Substitutions in a minibinder against a RidA family protein

The target is a RidA family protein from Pseudomonadota.

Target sequence: MSVSMPIERLGTGPRMSQVNVFGGETVYLAGQIAKAKAGASIREQTEEILANVDAHLASVGSSRERILQATILLADMKDFDEMNSVWDVWVPQGSTPARACYEAKLNRPALGVEVIIVAAR

Starting binder sequence: GNSAMLLFFKDFSVAYMVIEDKLVFAFYRKENGKYKAVNIVLKLEDVSEEDLKKIEEMLEKLKELRKNEEAFEKELDKLKEKAKKIKEEQEKQ

The predicted pose of the binder on its target:
């Protein structure tokens, strides 16, 4: 018989869970979008998204300096510098995640940013 | 909906979110070149209406203090201590 590591699931709905923790150690967040700030500036959307990240990580005992991988999706790459103006202040220097940023059509026109996070606990 | 609030000024921040049945605070600051996180998770059902109203007032005050670092840090510390006190009371139950 195989022995599999446990999976904790938080905020589980019919289509997705907000947070999955594998083996008590590795944290996966659902893609984070700015629901309240949809249609607002990229700065405001990024601020909400990074607050969502902070809160979800905190809920499982993780934090910013524990982030392993961050994928940032922009609806339009012209917004790269504006998104970074928020990210660069928020991210802990010396503990930055492995980051990728690229363009993707997001699932609503009002959304300009989505962030996908994997972290250690 | 489930939207977090981020209030920050330079080296200090708090993210505040209601997640299901919990109030989640993620306090973050840079001290002596290192970053420190303090997470406080409260059971929402055990937070009185009076305490919730006070927390909301403190968050609104933080929004107004974003041009005054000393006042912001002081008010942020008061919020952190308030949340810690509520957490301690819940753990005694």
């Amino acid at each position: 018989m195989s022995v599999s590591m446990p999976i904790e699931r938080l905020g589980t709905g019919p289509r997705m869970s907000q947070v999955n923790v594998f083996g008590g150690e590795t944290v996966y967040l659902a893609g984070q979008i700015a629901k309240a700030k949809a249609g607002a500036s990229i700065r405001e959307q990024t601020e909400e998204i990074l607050a969502n990240v902070d809160a979800h990580l905190a809920s499982v005992g993780s934090s910013r300096e524990r982030i392993l991988q961050a994928t940032i999706l922009l609806a339009d790459m012209k917004d790269f510098d504006e998104m970074n103006s928020v990210w660069d202040v928020w991210v802990p220097q010396g503990s930055t995640p492995a980051r990728a940023c690229y363009e993707a059509k997001l699932n609503r026109p009002a959304l300009g940013v989505e962030v996908i996070i994997v972290a250690a606990r | 909906g489930n939207s977090a609030m981020l209030l920050f000024f330079k080296d200090f921040s708090v993210a505040y979110m209601v997640i299901e049945d919990k109030l989640v605070f993620a306090f973050y600051r840079k001290e002596n070149g290192k970053y420190k996180a303090v997470n406080i998770v409260l059971k929402l059902e055990d937070v009185s209406e009076e305490d919730l109203k006070k927390i909301e007032e403190m968050l609104e005050k933080l929004k107004e203090l974003r041009k005054n670092e000393e006042a912001f840090e002081k008010e942020l510390d008061k919020l952190k201590e308030k949340a810690k006190k509520i957490k301690e009371e819940q753990e005694k139950q």

None of these binders has been made or tested, so every structure and binding effect described here is a prediction.

1. How does S48K, in a binder loop, compare with the starting design? Result: The mutant ranks about the same. Neither serine nor lysine keeps up a contact with the target, so the added length and positive charge have no evident partner. The starting design remains the best design so far.

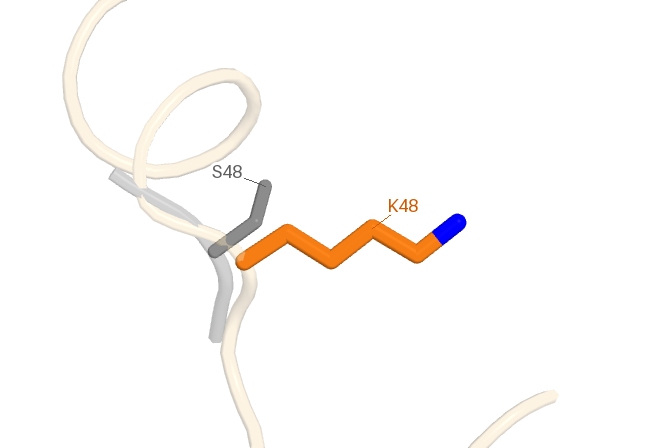
Close-up of S48K, with the old side chain gray and the new one orange; target residues, blue in these close-ups, are too distant to appear here. The close-ups each come from a single predicted structure, whose polar contacts are dashed; the text counts only contacts that most of the models share.

2. What happens with K10P, in the loop after the binder's first strand? Result: It ranks lower and is dropped. K10 has no lasting target contact, and proline only grazes target V89. Elsewhere, binder S3 loses its hydrogen bond to target E48, and binder A4 its backbone hydrogen bond to target N52. Proline restricts the backbone and may shift the neighboring strand.

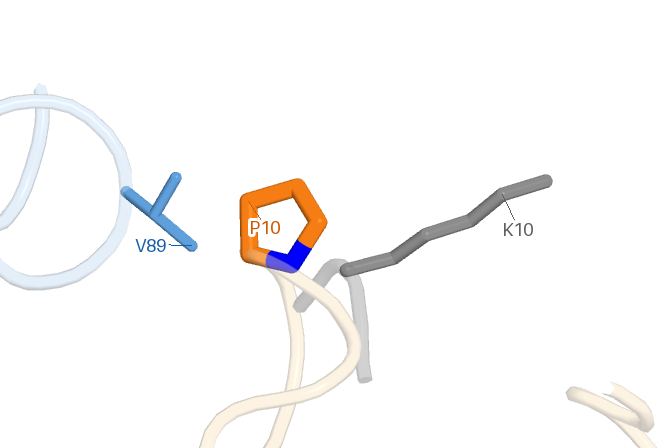
K10P near target V89, with the old binder laid onto the new pose.

3. How does the binder fare with S13Q, in its second strand? Result: This mutant ranks far lower. S13 hydrogen-bonds to target R64, whereas with glutamine the binder cannot be placed reliably on the target. Glutamine can also form hydrogen bonds, so its greater length is a plausible problem.

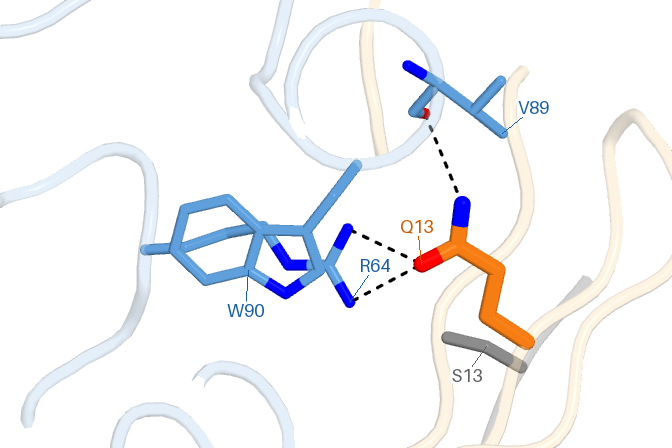
S13Q with target R64, V89 and W90.

4. What follows from combining A15K in the binder's second strand with Y35K and A37L in its fourth? Result: The design ranks far lower, and its placement becomes uncertain. Beforehand, A15 rests against target A51 and D54, Y35 lies on target P92 and Q93, and A37 brushes target S63 and E65. Enlarging the alanines could crowd the interface, but no single substitution can be blamed.

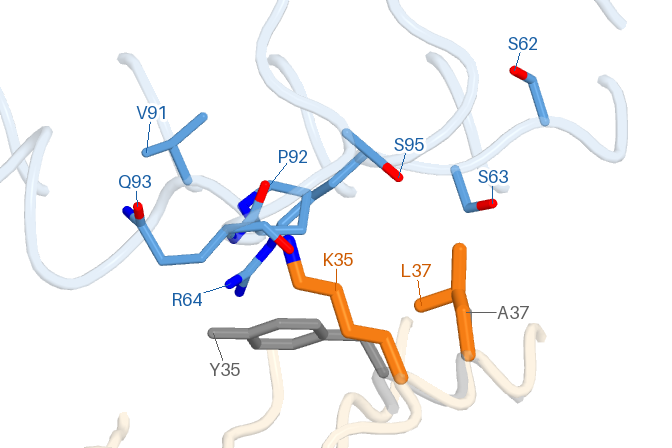
Y35K and A37L, laid onto the earlier design's pose, with target residues including S63, P92 and Q93.

5. Where does a mutant with S3F in the binder's opening loop, A4K in its first strand and N39Y in its fourth rank? Result: Far lower, with no dependable model of the complex. Originally, S3 hydrogen-bonds to target E48, and A4 sits against target A51 and N52. N39 meets target A58 and hydrogen-bonds to the backbone of target S62. All three replacements are bulkier and may not fit, though their effects cannot be separated.

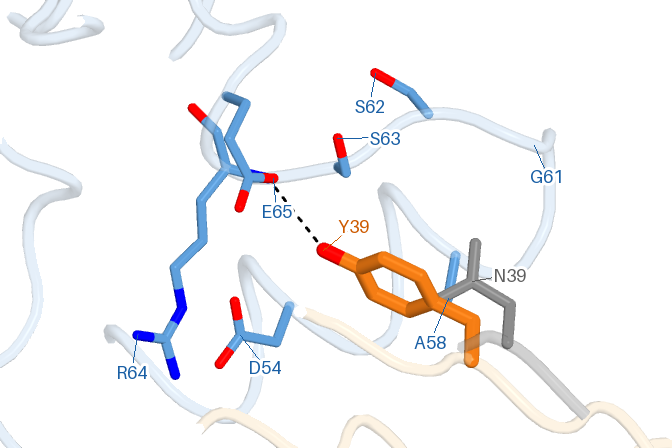
N39Y with target residues including A58, S62 and R64.

6. What do S3G and N39H do together with V24P, in the binder's third strand? Result: They leave the mutant ranked far lower and its binding position unresolved. V24 normally covers target A55, A58 and S59, while S3 and N39 supply hydrogen bonds. Proline lacks the backbone NH used in strand pairing and could disturb the sheet, but the other substitutions may also contribute.

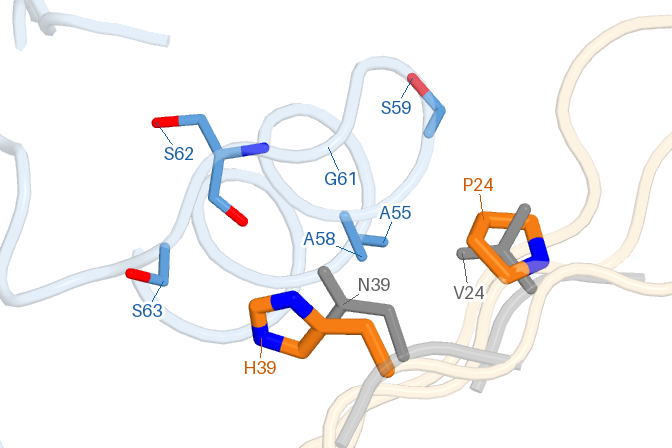
N39H and V24P with target residues including A55, A58, S59 and S62.

7. How does A4V alone, in the binder's first strand, affect the ranking? Result: The mutant ranks lower. Alanine nestles against target A51 and N52 and makes a backbone hydrogen bond to the latter; valine retains only a light touch on A51. Binder M17 gains contact with target N52, while binder S3 loses its bond to target E48. The branched side chain seems too bulky to sit this close to the target helix.

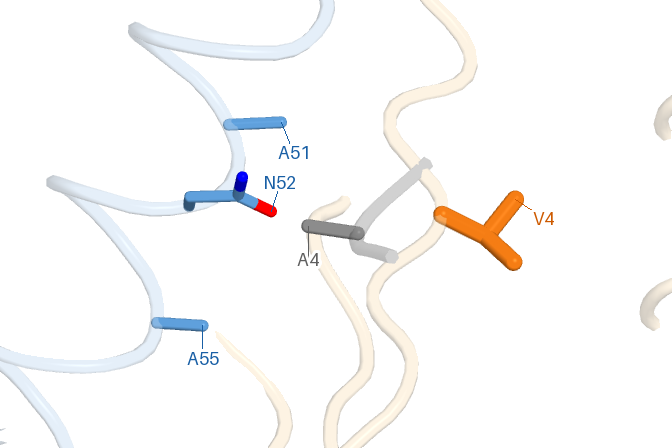
A4V with target A51, N52 and A55.

8. What comes of F9V in the binder's first strand, K10P in the following loop and M17A in the second strand? Result: The mutant ranks higher and becomes the best design so far, carrying all three forward. Binder positions 9 and 10 have no persistent target contact before or after. M17 lay against target A55, and alanine only skims target N52 and A55. Binder L6 now reaches target W90, while binder Y28 meets target S63 and hydrogen-bonds to the backbone of target R64.

Binder A4 loses contact with target A51, and the hydrogen bonds lost with K10P alone vanish again, so they appear dispensable in this setting. The sheet may be settling differently on the target, but no one substitution can take the credit.

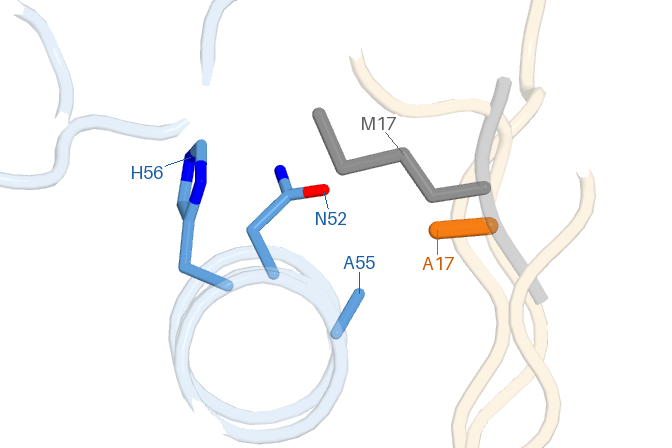
M17A with target N52, A55 and H56.

9. What is the effect of S13D, in the binder's second strand? Result: It ranks lower than the best design so far, even though a salt bridge with target R64 replaces serine's hydrogen bond. The contacts do not explain the drop. Together with S13Q, it suggests that the small size of serine matters more here than a matching charge.

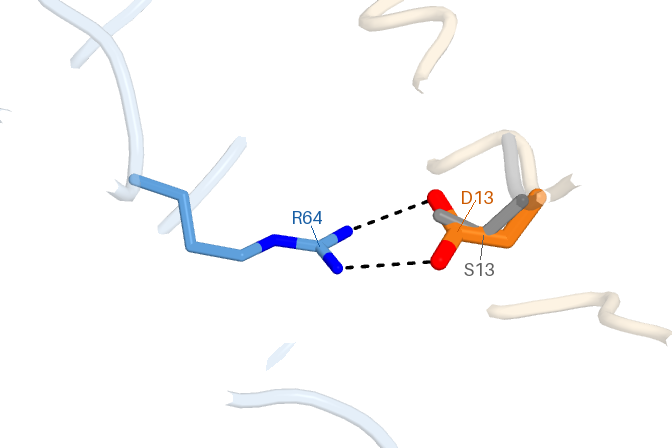
S13D with target R64.

10. How does F8M, in the binder's first strand, compare? Result: This mutant ranks higher and is carried forward as the best design so far. Phenylalanine contacts target V89, whereas methionine lies against both V89 and W90. Its flexible, unbranched chain probably follows this hydrophobic patch better than a rigid ring does. Binder Y28 also picks up target P92, giving up its contact with target S63 and its hydrogen bond to the backbone of target R64.

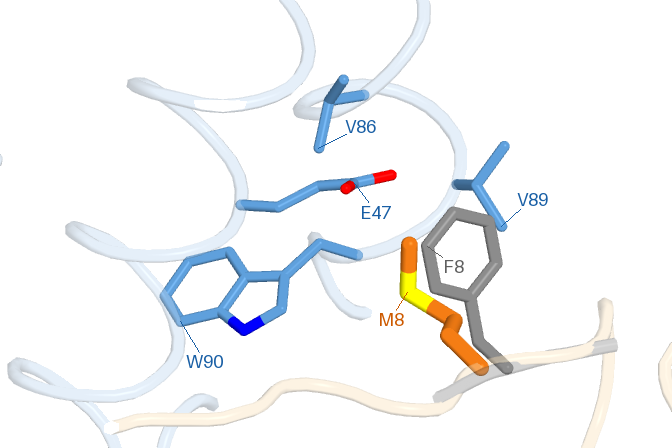
F8M with target E47, V86, V89 and W90.

11. What happens when A4K, A15P and Y35E alter the binder's first, second and fourth strands? Result: The combination ranks far lower and yields no trustworthy binding arrangement. A4 had fitted against target A51 and N52, and A15 against target A51 and D54. Y35 had rested on target P92 and Q93, hydrogen-bonding to the latter's backbone. A long lysine, a proline within a strand and an added negative charge are all possible causes.

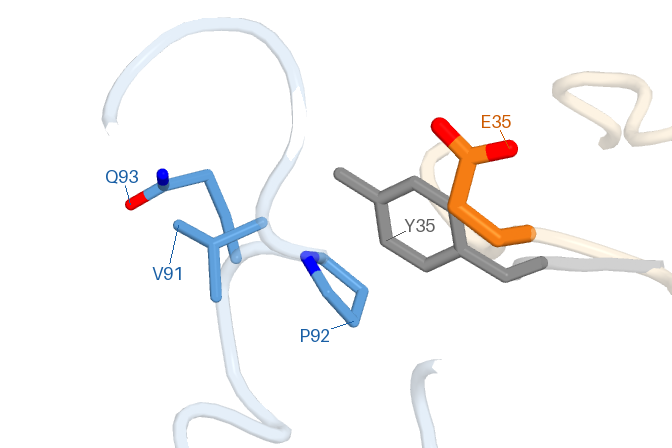
Y35E, laid onto the earlier design's pose, with target V91, P92 and Q93.

12. How do M8I, S13K and A26W, in the binder's first three strands, fare together? Result: The mutant ranks far lower, and where it would sit is unclear. In the best design so far, M8 covers target V89 and W90, S13 bonds to target R64, and A26 abuts target D54. Lysine could repel the arginine, and tryptophan needs much more room than alanine, though neither effect is isolated.

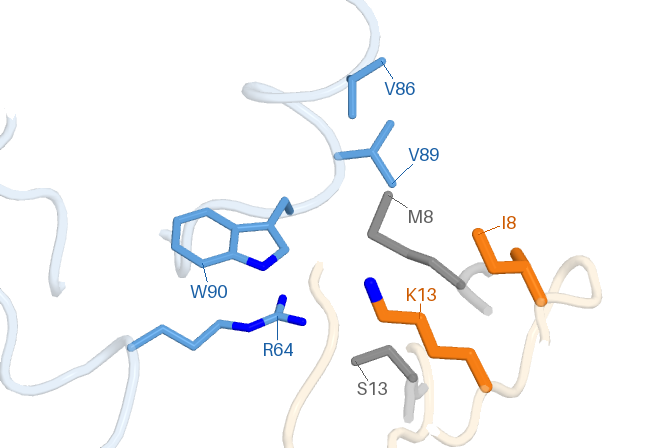
M8I and S13K with target R64, V86, V89 and W90.

13. Where do A4V, V24A and A37V, in the binder's first, third and fourth strands, leave the design? Result: It ranks far lower, without a reliable docked position. Before the change, A4 meets target A51 and N52, V24 leans on target A55, and A37 just reaches target S63. A4V ranked lower by itself on the starting design and may contribute again; shortening V24 could also remove useful nonpolar contact.

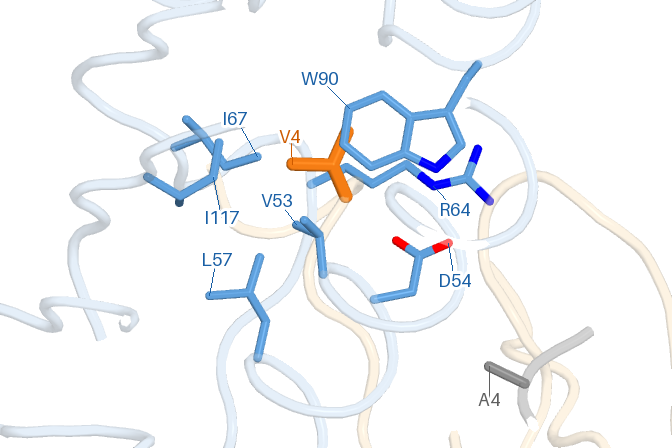
A4V, laid onto the earlier design's pose, with target residues including D54, R64 and W90.

14. What about A15V, Y28F and Y35L, in the binder's second, third and fourth strands? Result: This mutant ranks far lower and cannot be positioned with confidence. Y28 had lain against target R64 and P92 and hydrogen-bonded to target E65, while Y35 bonded to the backbone of target Q93. Both tyrosine hydroxyls are removed, and valine adds bulk where A15 faced target A51 and D54. Which change matters most is unresolved.

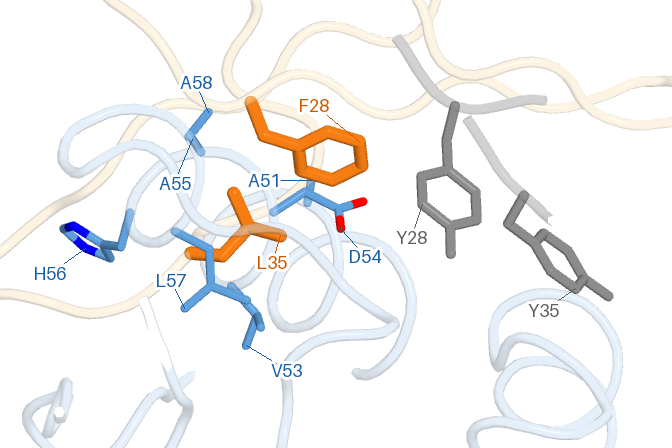
Y28F and Y35L, laid onto the earlier design's pose, with target residues including A51, D54, A55 and A58.

15. How does N2S in the binder's opening loop perform with M8I and V9Y in its first strand? Result: The three together rank far lower, although the contacts change little. Binder position 2 loses a faint touch on target A36 and E48. Isoleucine still meets target V89 and W90, and tyrosine grazes V89 as valine did. Binder Y28 loses its hydrogen bond to target E65, but these differences do not readily explain so large a fall.

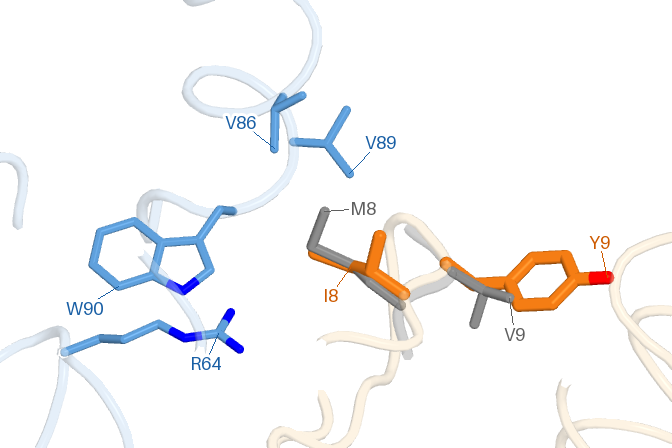
M8I and V9Y with target R64, V86, V89 and W90.

16. What does P10M do in the loop after the binder's first strand? Result: It ranks lower. Proline lightly touches target V89, and methionine finds no stable partner. Since K10P alone also ranked lower on the starting design, any benefit of proline's rigidity probably depends on the residues around it.

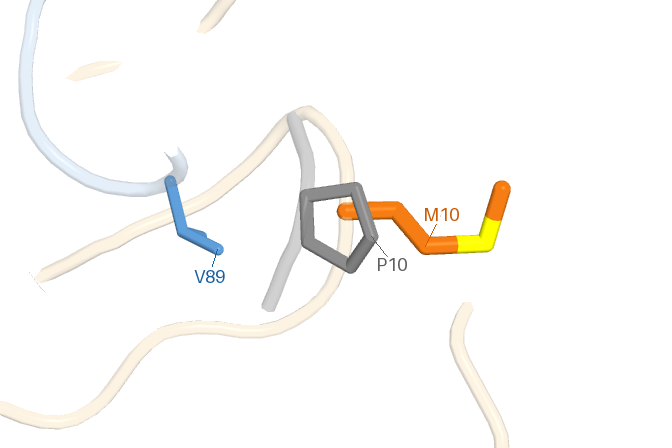
P10M with target V89.

17. How does S3A, in the binder's opening loop, compare with the best design so far? Result: The two rank about level, and serine stays. S3 no longer holds a target contact in this design, so removing its hydroxyl appears to cost little. Alanine brushes target A36 and binder M8 gains contact with target V86, without a clear benefit.

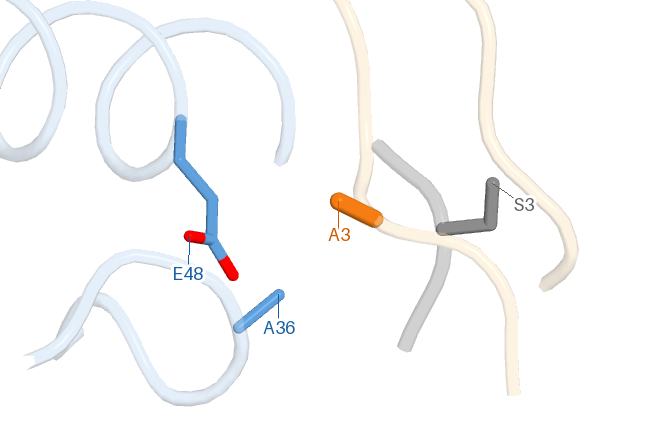
S3A with target A36 and E48.

18. What happens with Y35T, in the binder's fourth strand? Result: The ranking is essentially unchanged, and tyrosine is kept. Y35 lies on target P92 and Q93 and hydrogen-bonds to the latter's backbone, whereas threonine only skims target E65 and P92. Binder Y28 also loses its bond to target E65. These interactions therefore seem less important than they look, and their loss alone is unlikely to explain the earlier large drops.

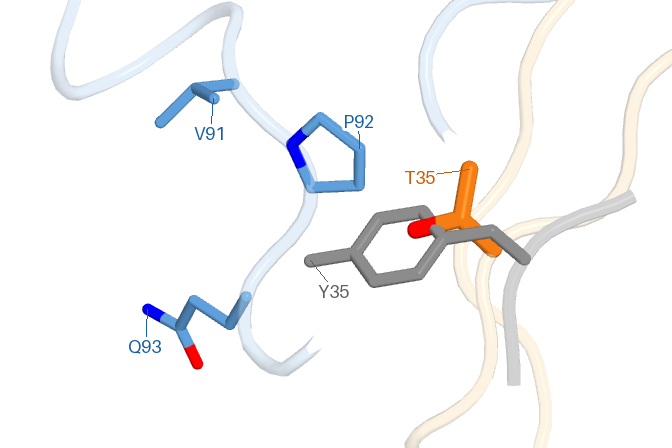
Y35T with target V91, P92 and Q93.

19. How does the binder respond to A26T, in its third strand? Result: The mutant ranks lower. Threonine sits against target D54 just as alanine does, but binder L6 loses contact with target A51. The larger, branched side chain may hold the sheet slightly away from the helix, which would also fit the result for the mutant containing A26W.

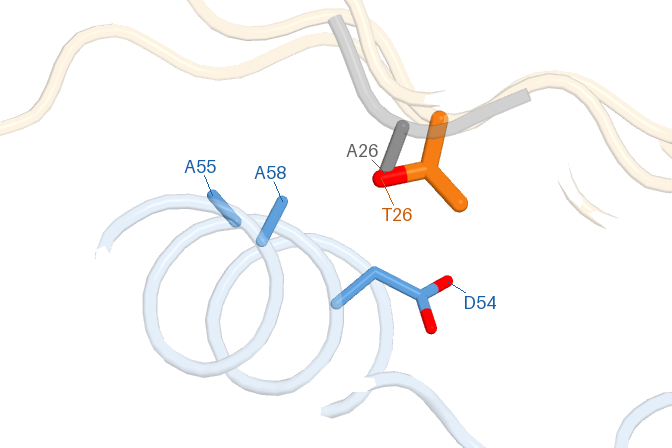
A26T with target D54, A55 and A58.

The best design overall is mutant 10, which carries F8M, F9V, K10P and M17A. It ranks far higher than the starting design, and its interface is predicted with confidence.

Final binder sequence: GNSAMLLMVPDFSVAYAVIEDKLVFAFYRKENGKYKAVNIVLKLEDVSEEDLKKIEEMLEKLKELRKNEEAFEKELDKLKEKAKKIKEEQEKQ

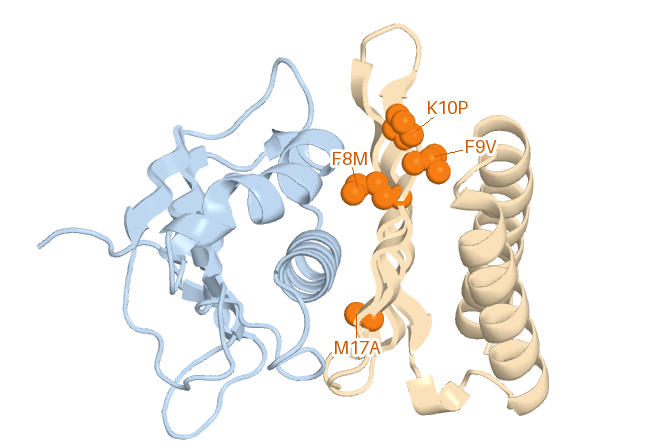
The whole final complex, with the target pale blue, the binder pale orange and the side chains that differ from the start shown as orange spheres.

The predictions favor a binder sheet that lies close against the target helix running from E47 to S59. Binder A4, A15 and A26 meet target A51, N52 and D54, and small side chains seem to suit this fit. The evidence is direct at positions 4 and 26, but comes only from combined substitutions at 15. Further along, binder I19 and V24 provide nonpolar contact with target A55, and I19 also meets target H56.

At target V89 and W90, the predictions favor flexible, hydrophobic methionine over phenylalanine at binder position 8, with binder L6 bridging target E47, A51 and W90. Opposite target R64, serine is preferred at binder position 13, even over a salt-bridging aspartate. Binder Y28 spans target R64, E65 and P92, and binder N39 meets target A58 and the backbone of target S62, although neither was changed alone. Binder positions 3, 35 and 48 each tolerate the one substitution tried singly.

For stronger predicted binding, keep V9, P10 and A17 together in the binder, and avoid added bulk at positions 4, 13 and 26. Treat larger residues at 15 and prolines within the contacting strands with caution, since they appear only in combinations that rank far lower.